Q: The target is the Rap1a immunity protein domain-containing protein from Enterobacteriaceae.

Target sequence: MSADRFAKAWLSKTNERERIKANMYLLGVVDASEGTAWCKGRPFLPNTLHEFLYSRFANLSKQQGDERASKIIIDGMKELRPCKKESDK

Starting nanobody, numbered sequentially: QVQLVETGGGLVQAGGSLRLSCAASGNILAFNSMGWYRQAPGKQRELVAAIFLSGNTYYADSVQGRFTISRDNAKNAVYLQMNSLTPEDTAVYFCNARWRYGGGSSGKYNYWGQGTQVTVSS

Folding the sequences together gives this model.
């Protein structure tokens, strides 16, 4: 889904149902990309993903809102838990 | 424009301790998070520890229980207390701050210090 659609749902202060849907989307993207884009470690604390990813979805420009939300999530996960295998050239 | 200045790096024997400091030129409460990354020769830069605006913290598995990140709002600084150091902790340590608003794939609105060398001898 678009970053704009995801951000409106995930950061909604009034719509719990939309927040739950967005959080399930997030967890699905994180699960599907494990081992390829980012690597497993200790289980995340409940607030860690929210705290780490928040600024990537806050106050999006119109152009940023058209980006794919899954790409933004995966790029964040690469930063948070890169695969420990040595980076090559 | 924000400047971050690291201090406290150096040479230490295995099992020893160091405390890194990062002084910021801007109000650190304007950031969503501050933290420490490290880069060993020939390796990718990796996140070591972060402290969020809320006060919640995150640690890489390799440092959990040995390193402690803290924030002093009055001194506008972030610290990394590193205990029980091993040679595998040898790296350049970078202070990092992430702006509260830097969305999209450009969530790279990060500010970086110059780095401070930490060397742990066996």
């Amino acid at each position: 889904m678009s970053a704009d659609r995801f951000a409106k749902a995930w950061l909604s202060k009034t719509n719990e149902r939309e927040r739950i849907k967005a959080n399930m989307y997030l967890l699905g993207v994180v699960d599907a990309s494990e081992g390829t884009a980012w690597c497993k470690g200790r289980p995340f604390l409940p607030n860690t993903l929210h705290e780490f990813l928040y600024s990537r979805f806050a106050n999006l420009s119109k152009q940023q809102g058209d980006e794919r939300a899954s790409k933004i999530i995966i790029d964040g996960m690469k930063e948070l838990r890169p695969c420990k295998k040595e980076s090559d050239k | 424009q924000v400047q971050l200045v690291e201090t406290g790096g150096g040479l230490v024997q295995a099992g020893g301790s160091l405390r890194l400091s990062c002084a910021a030129s801007g109000n650190i409460l304007a950031f969503n998070s501050m933290g420490w990354y490290r880069q060993a020769p020939g390796k990718q830069r990796e996140l070591v520890a972060a402290i969020f605006l809320s006060g919640n913290t995150y640690y890489a598995d390799s440092v959990q229980g040995r390193f402690t990140i803290s924030r002093d709002n009055a001194k506008n600084a972030v610290y990394l207390q590193m205990n029980s150091l091993t040679p595998e902790d040898t790296a350049v340590y970078f202070c990092n701050a992430r702006w509260r608003y830097g969305g999209g794939s450009s969530g790279k609105y990060n500010y970086w210090g110059q780095g401070t060398q930490v060397t742990v001898s066996s």

A: All structures and effects described here are computed, and none is confirmed by experiment.

Q: The first design is Y101->P in the binder's CDR3, where the tyrosine rests against target A58 and N59. What happens?

A: It is predicted to impair binding, and no reliable pose emerges. Proline restricts the backbone and lacks an amide hydrogen, so it may distort the loop. The starting design remains the current lead.

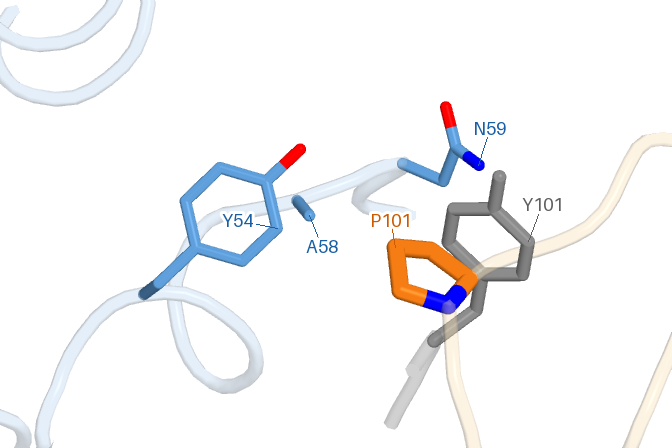
Y101->P laid onto the earlier pose near target Y54, A58 and N59, with the old side chain gray, the new one orange and target residues blue. The close-ups each come from a single predicted structure, whose polar contacts are dashed; some don't hold up in repeat predictions, and the text doesn't count them.

Q: Binder S105, also in CDR3, hydrogen-bonds to target E67 through both side chain and backbone. What about S105->L?

A: It scores level with the current lead and is not kept. Leucine retains the backbone bond and packs against target E67, K71, I72 and D75, perhaps just offsetting the lost hydroxyl bond and a lost contact between binder L47 and target L80.

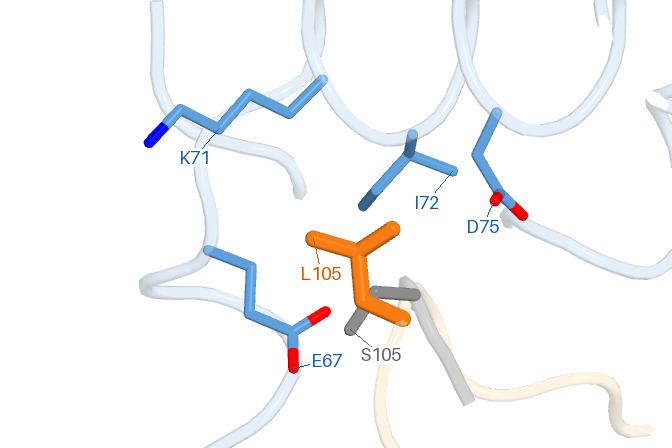
S105->L with target E67, K71, I72 and D75.

Q: Next door, binder G104 makes a backbone-to-backbone hydrogen bond with target R56. How does G104->K fare?

A: It gives a predicted gain and becomes the current lead. Lysine only grazes target A58, N59 and L60, but the pose shifts: binder R98 engages target F52, and binder Y58 bonds to the backbone of target L80, while some other contacts lapse. The benefit probably comes from this repositioning.

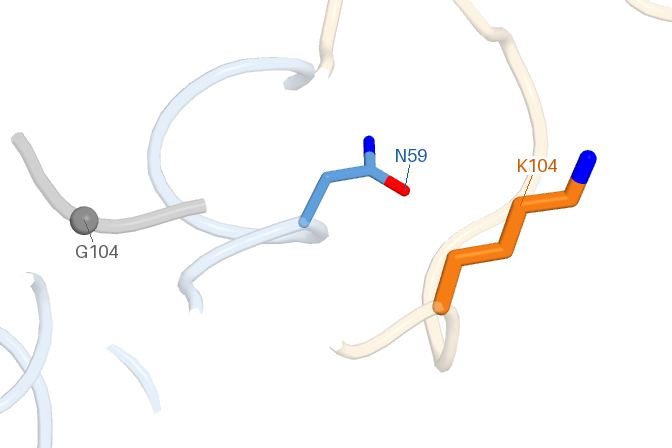
G104->K near target N59, with the old binder laid onto the new pose.

Q: Binder K108 in CDR3 only brushes target N59. What does K108->Y do?

A: It brings a large predicted loss, with no dependable pose, and is dropped. So faint a contact does not explain this; the ring may disturb the loop's shape.

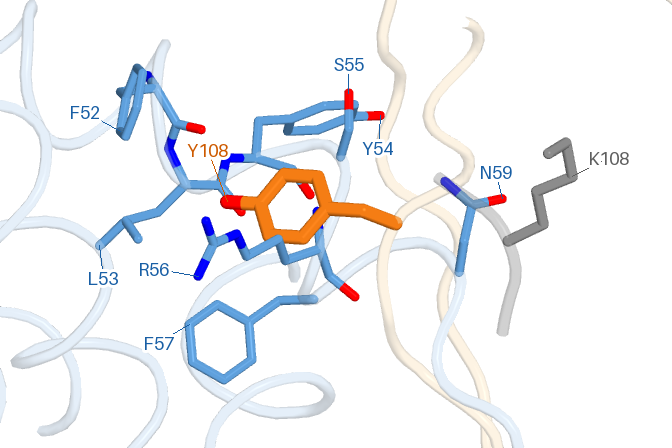
K108->Y laid onto the earlier pose near target F52, Y54, S55, R56 and N59.

Q: In CDR2, binder Y58 packs against target T48 and L80 and bonds to the L80 backbone. What about Y58->F?

A: It is predicted to improve binding and becomes the current lead. Phenylalanine sits against target F44, T48, L80 and R81, and binder N56 and D61 regain hydrogen bonds to target E51 and R42. Without its hydroxyl, the ring likely settles better into this largely nonpolar patch.

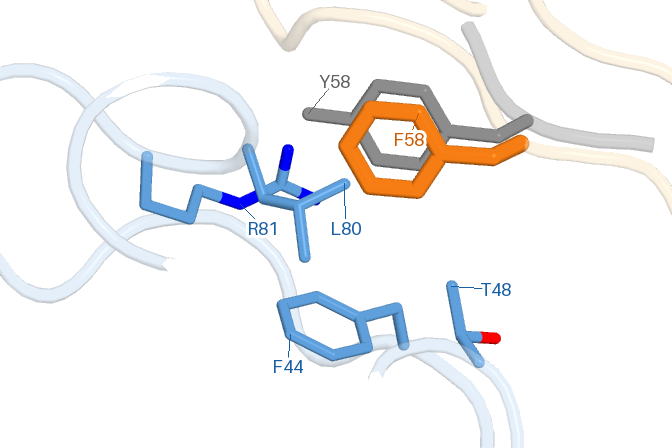
Y58->F with target F44, T48, L80 and R81.

Q: Binder Y109 in CDR3 lies against target S55, R56 and N59. How does Y109->R compare?

A: It scores below the current lead and is set aside. Arginine bonds to the backbone of target N59 but leaves S55 and R56, and binder R98 loses its salt bridge to target E79. A neutral ring probably covers this surface better than another positive charge near target R56.

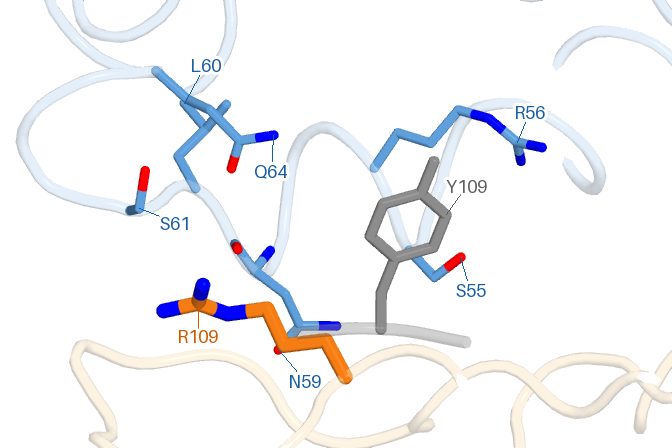
Y109->R with target S55, R56, N59 and L60.

Q: Binder N56 in CDR2 hydrogen-bonds to target T48 and E51. And N56->V?

A: Predicted binding is essentially unchanged, so asparagine stays. Valine gives up both bonds and leans on target L45, apparently an even trade of polar for nonpolar contact.

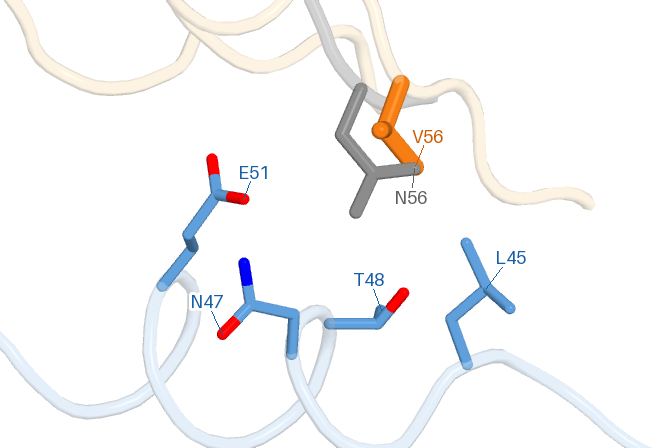
N56->V with target L45, N47, T48 and E51.

Q: The binder's F52, in CDR2, packs against target T48, E51 and the target's own F52. What follows from F52->G?

A: It scores far below the current lead and is discarded. Glycine hardly reaches the target, and binder N56 loses both hydrogen bonds. Binder S33 and A50 now meet target F52, but these small residues seemingly cannot replace the ring.

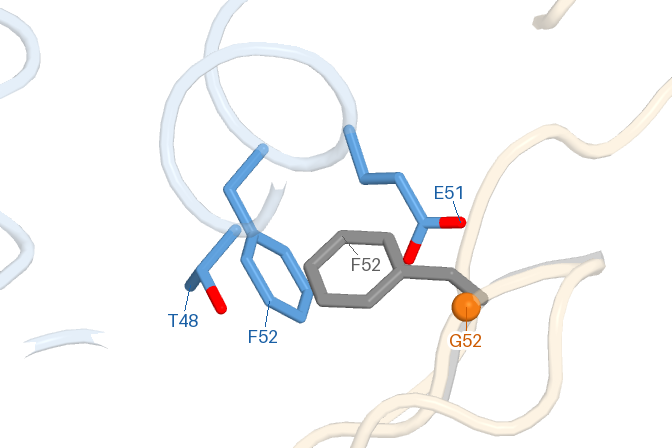
Binder F52->G with target T48, E51 and F52.

Q: In the current lead, binder Y101 makes only glancing contact with target N59. What about Y101->R?

A: The prediction hardly moves, and the change is not kept. Arginine likewise just skims N59, suggesting that neither side chain contributes much here.

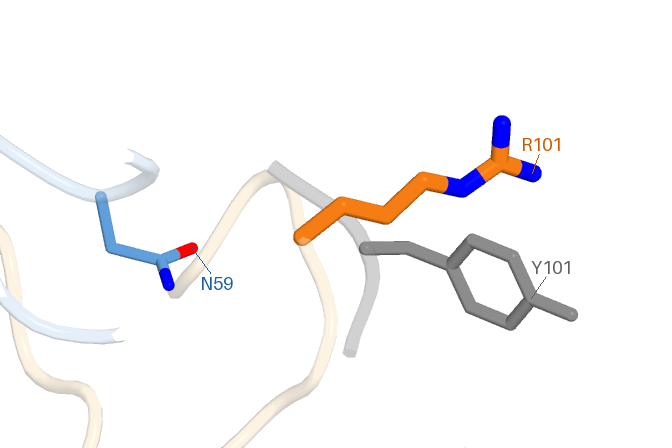
Y101->R near target N59.

Q: The next design combines N56->S, R98->N and K108->E. Binder N56 bonds to target T48 and E51, and K108 brushes target N59. R98, in CDR3, packs against target F52, bonds to its backbone and forms a salt bridge with target E79. What results?

A: A large predicted loss, so none is kept. Serine holds only the E51 bond, asparagine just grazes target S55, and glutamate has no lasting contact. Losing the arginine's reach and charge is a plausible cause, but the three effects cannot be separated.

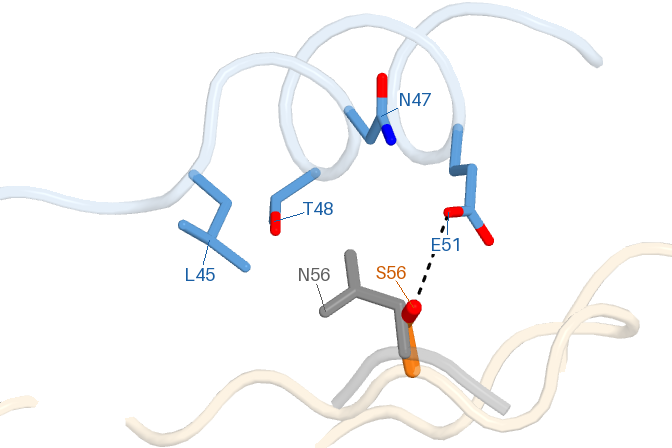
N56->S with target L45, N47, T48 and E51.

Q: What about L53->D in CDR2, with W99->L and Y101->R in CDR3? Binder L53 has no stable contact, W99 bonds through its backbone to target S55, and Y101 skims target N59.

A: The design scores above the current lead and replaces it, with all three changes. Leucine keeps the S55 bond, and arginine bonds to the backbone of target A58. Binder R100 now packs against target Y54 and makes a backbone bond to N59. Aspartate lies near target E51, normally an unfavorable pairing. A resettled CDR3 may explain the gain, but no single change earns the credit, and Y101->R alone was neutral.

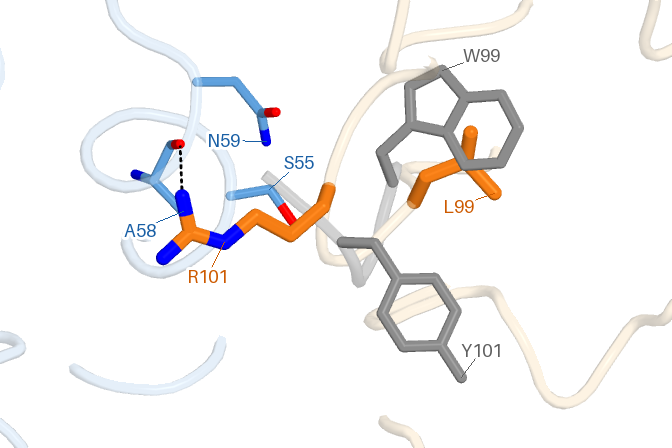
W99->L and Y101->R with target S55, A58 and N59.

Q: With binder R100 now touching target Y54 and N59, what does R100->M do?

A: It is predicted to impair binding and is dropped. Methionine makes a backbone bond to target Y54, but the packing and the N59 bond disappear. Arginine's flat, charged tip may suit the tyrosine ring better.

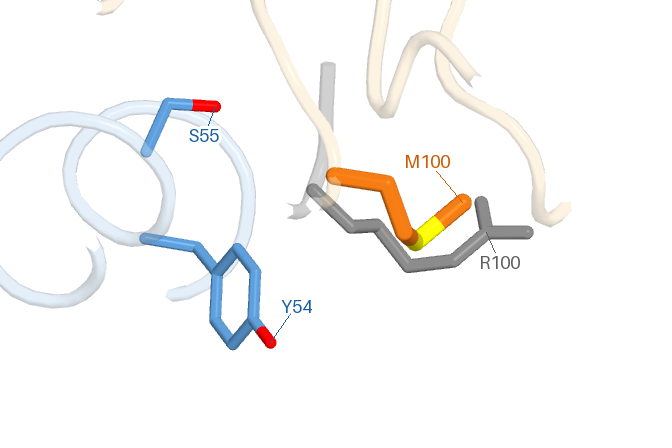
R100->M with target Y54 and S55.

Q: Binder F58 contacts target F44, T48, L80 and R81. How does F58->Y fare in this setting?

A: It scores far below the current lead, so phenylalanine stays. Tyrosine bonds to target R81 and the L80 backbone but loses F44, and binder D61 and R100 each lose a hydrogen bond. Both comparisons at this position suggest that close nonpolar packing is worth more than the hydroxyl's bonds.

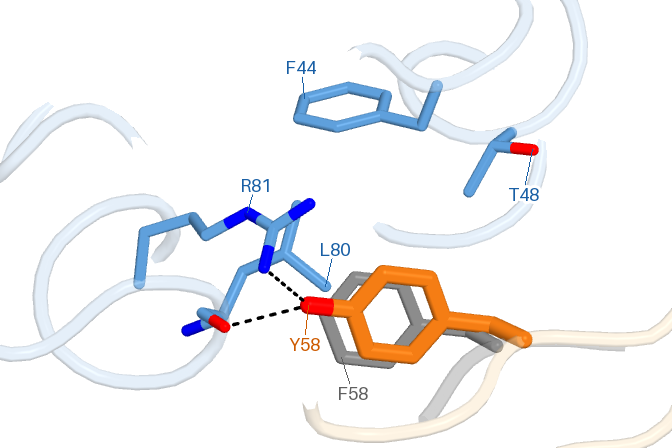
F58->Y with target F44, T48, L80 and R81.

Q: Binder Y59 in CDR2 bonds to target R81 through its backbone. And Y59->H?

A: It is a predicted tie, and tyrosine stays. Histidine makes only faint contact with R81, while binder N32 gains a bond to target S55. The side chain here probably matters little.

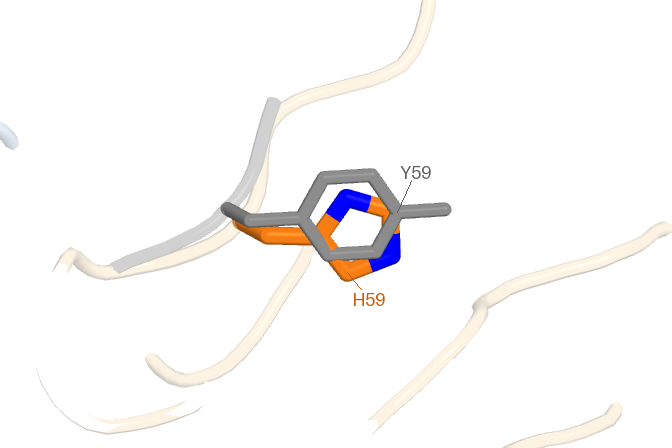
Y59->H, with no target residue near enough to draw.

Q: What about R98->L, R100->F and G102->H together in CDR3? Binder R98 rests on target S55 near R56, R100 packs against target Y54, and both R100 and G102 make backbone bonds to target N59.

A: The design is predicted to impair binding severely, yields no trustworthy pose and is discarded. Removing two charges and a flexible glycine may reshape the loop, though the blame cannot be assigned to any one change.

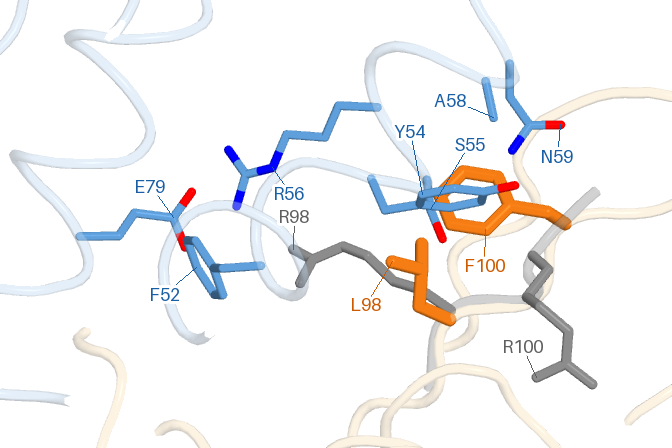
R100->F and R98->L laid onto the earlier pose near target F52, Y54, S55, R56 and N59.

Q: Binder F52 still packs against target T48, E51 and F52. What does F52->W do?

A: It gives a large predicted loss and is not kept. Tryptophan retains those partners and adds a bond to the backbone of target E51, while binder N32 loses contact with target Y54. The contacts alone hardly explain the drop; since glycine also fares badly, the space may fit phenylalanine closely.

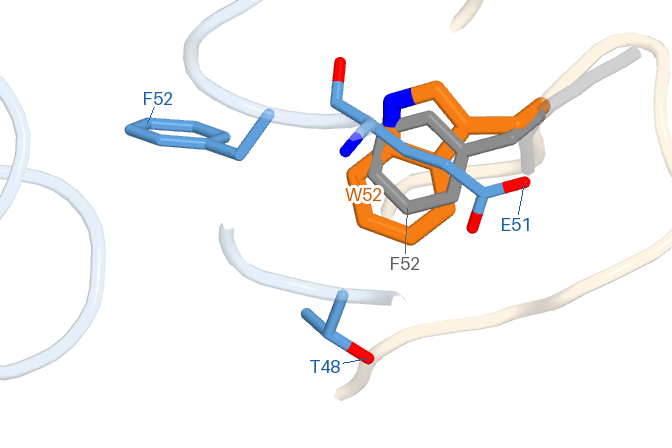
Binder F52->W with target T48, E51 and F52.

Q: Which design is best overall?

A: The one carrying L53->D, Y58->F, W99->L, Y101->R and G104->K. It scores far above the start, and its interface is predicted with confidence.

Its sequence: QVQLVETGGGLVQAGGSLRLSCAASGNILAFNSMGWYRQAPGKQRELVAAIFDSGNTFYADSVQGRFTISRDNAKNAVYLQMNSLTPEDTAVYFCNARLRRGGKSSGKYNYWGQGTQVTVSS

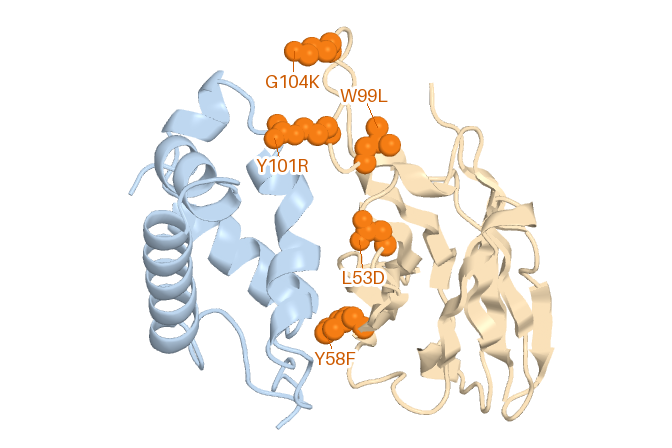
The final complex, with the target pale blue, the binder pale orange and side chains differing from the start as orange spheres.

Q: What does this target want from a binder?

A: The predictions favor two CDR2 phenylalanines: binder F52 against target T48, E51 and F52, and binder F58 against target F44, T48, L80 and R81. Around them, binder S54 and N56 bond to target E51, though valine is tolerated at 56. The framework adds support, though these positions are untested: Y37 bonds to target E79, L47 packs against target F52 and L80, and D61 engages target R42 and R81.

Along target Y54 to N59, the predictions favor a CDR3 that offers backbone hydrogen bonds, with arginine at 100, tyrosine at 109 and lysine rather than glycine at 104. R98 looks worth keeping, although it is only ever replaced alongside other changes.

They disfavor glycine or tryptophan at binder position 52, a hydroxyl on the ring at 58, proline at 101, methionine at 100, tyrosine at 108 and arginine at 109. An added hydrogen bond does not by itself bring a predicted gain, especially when it costs good packing.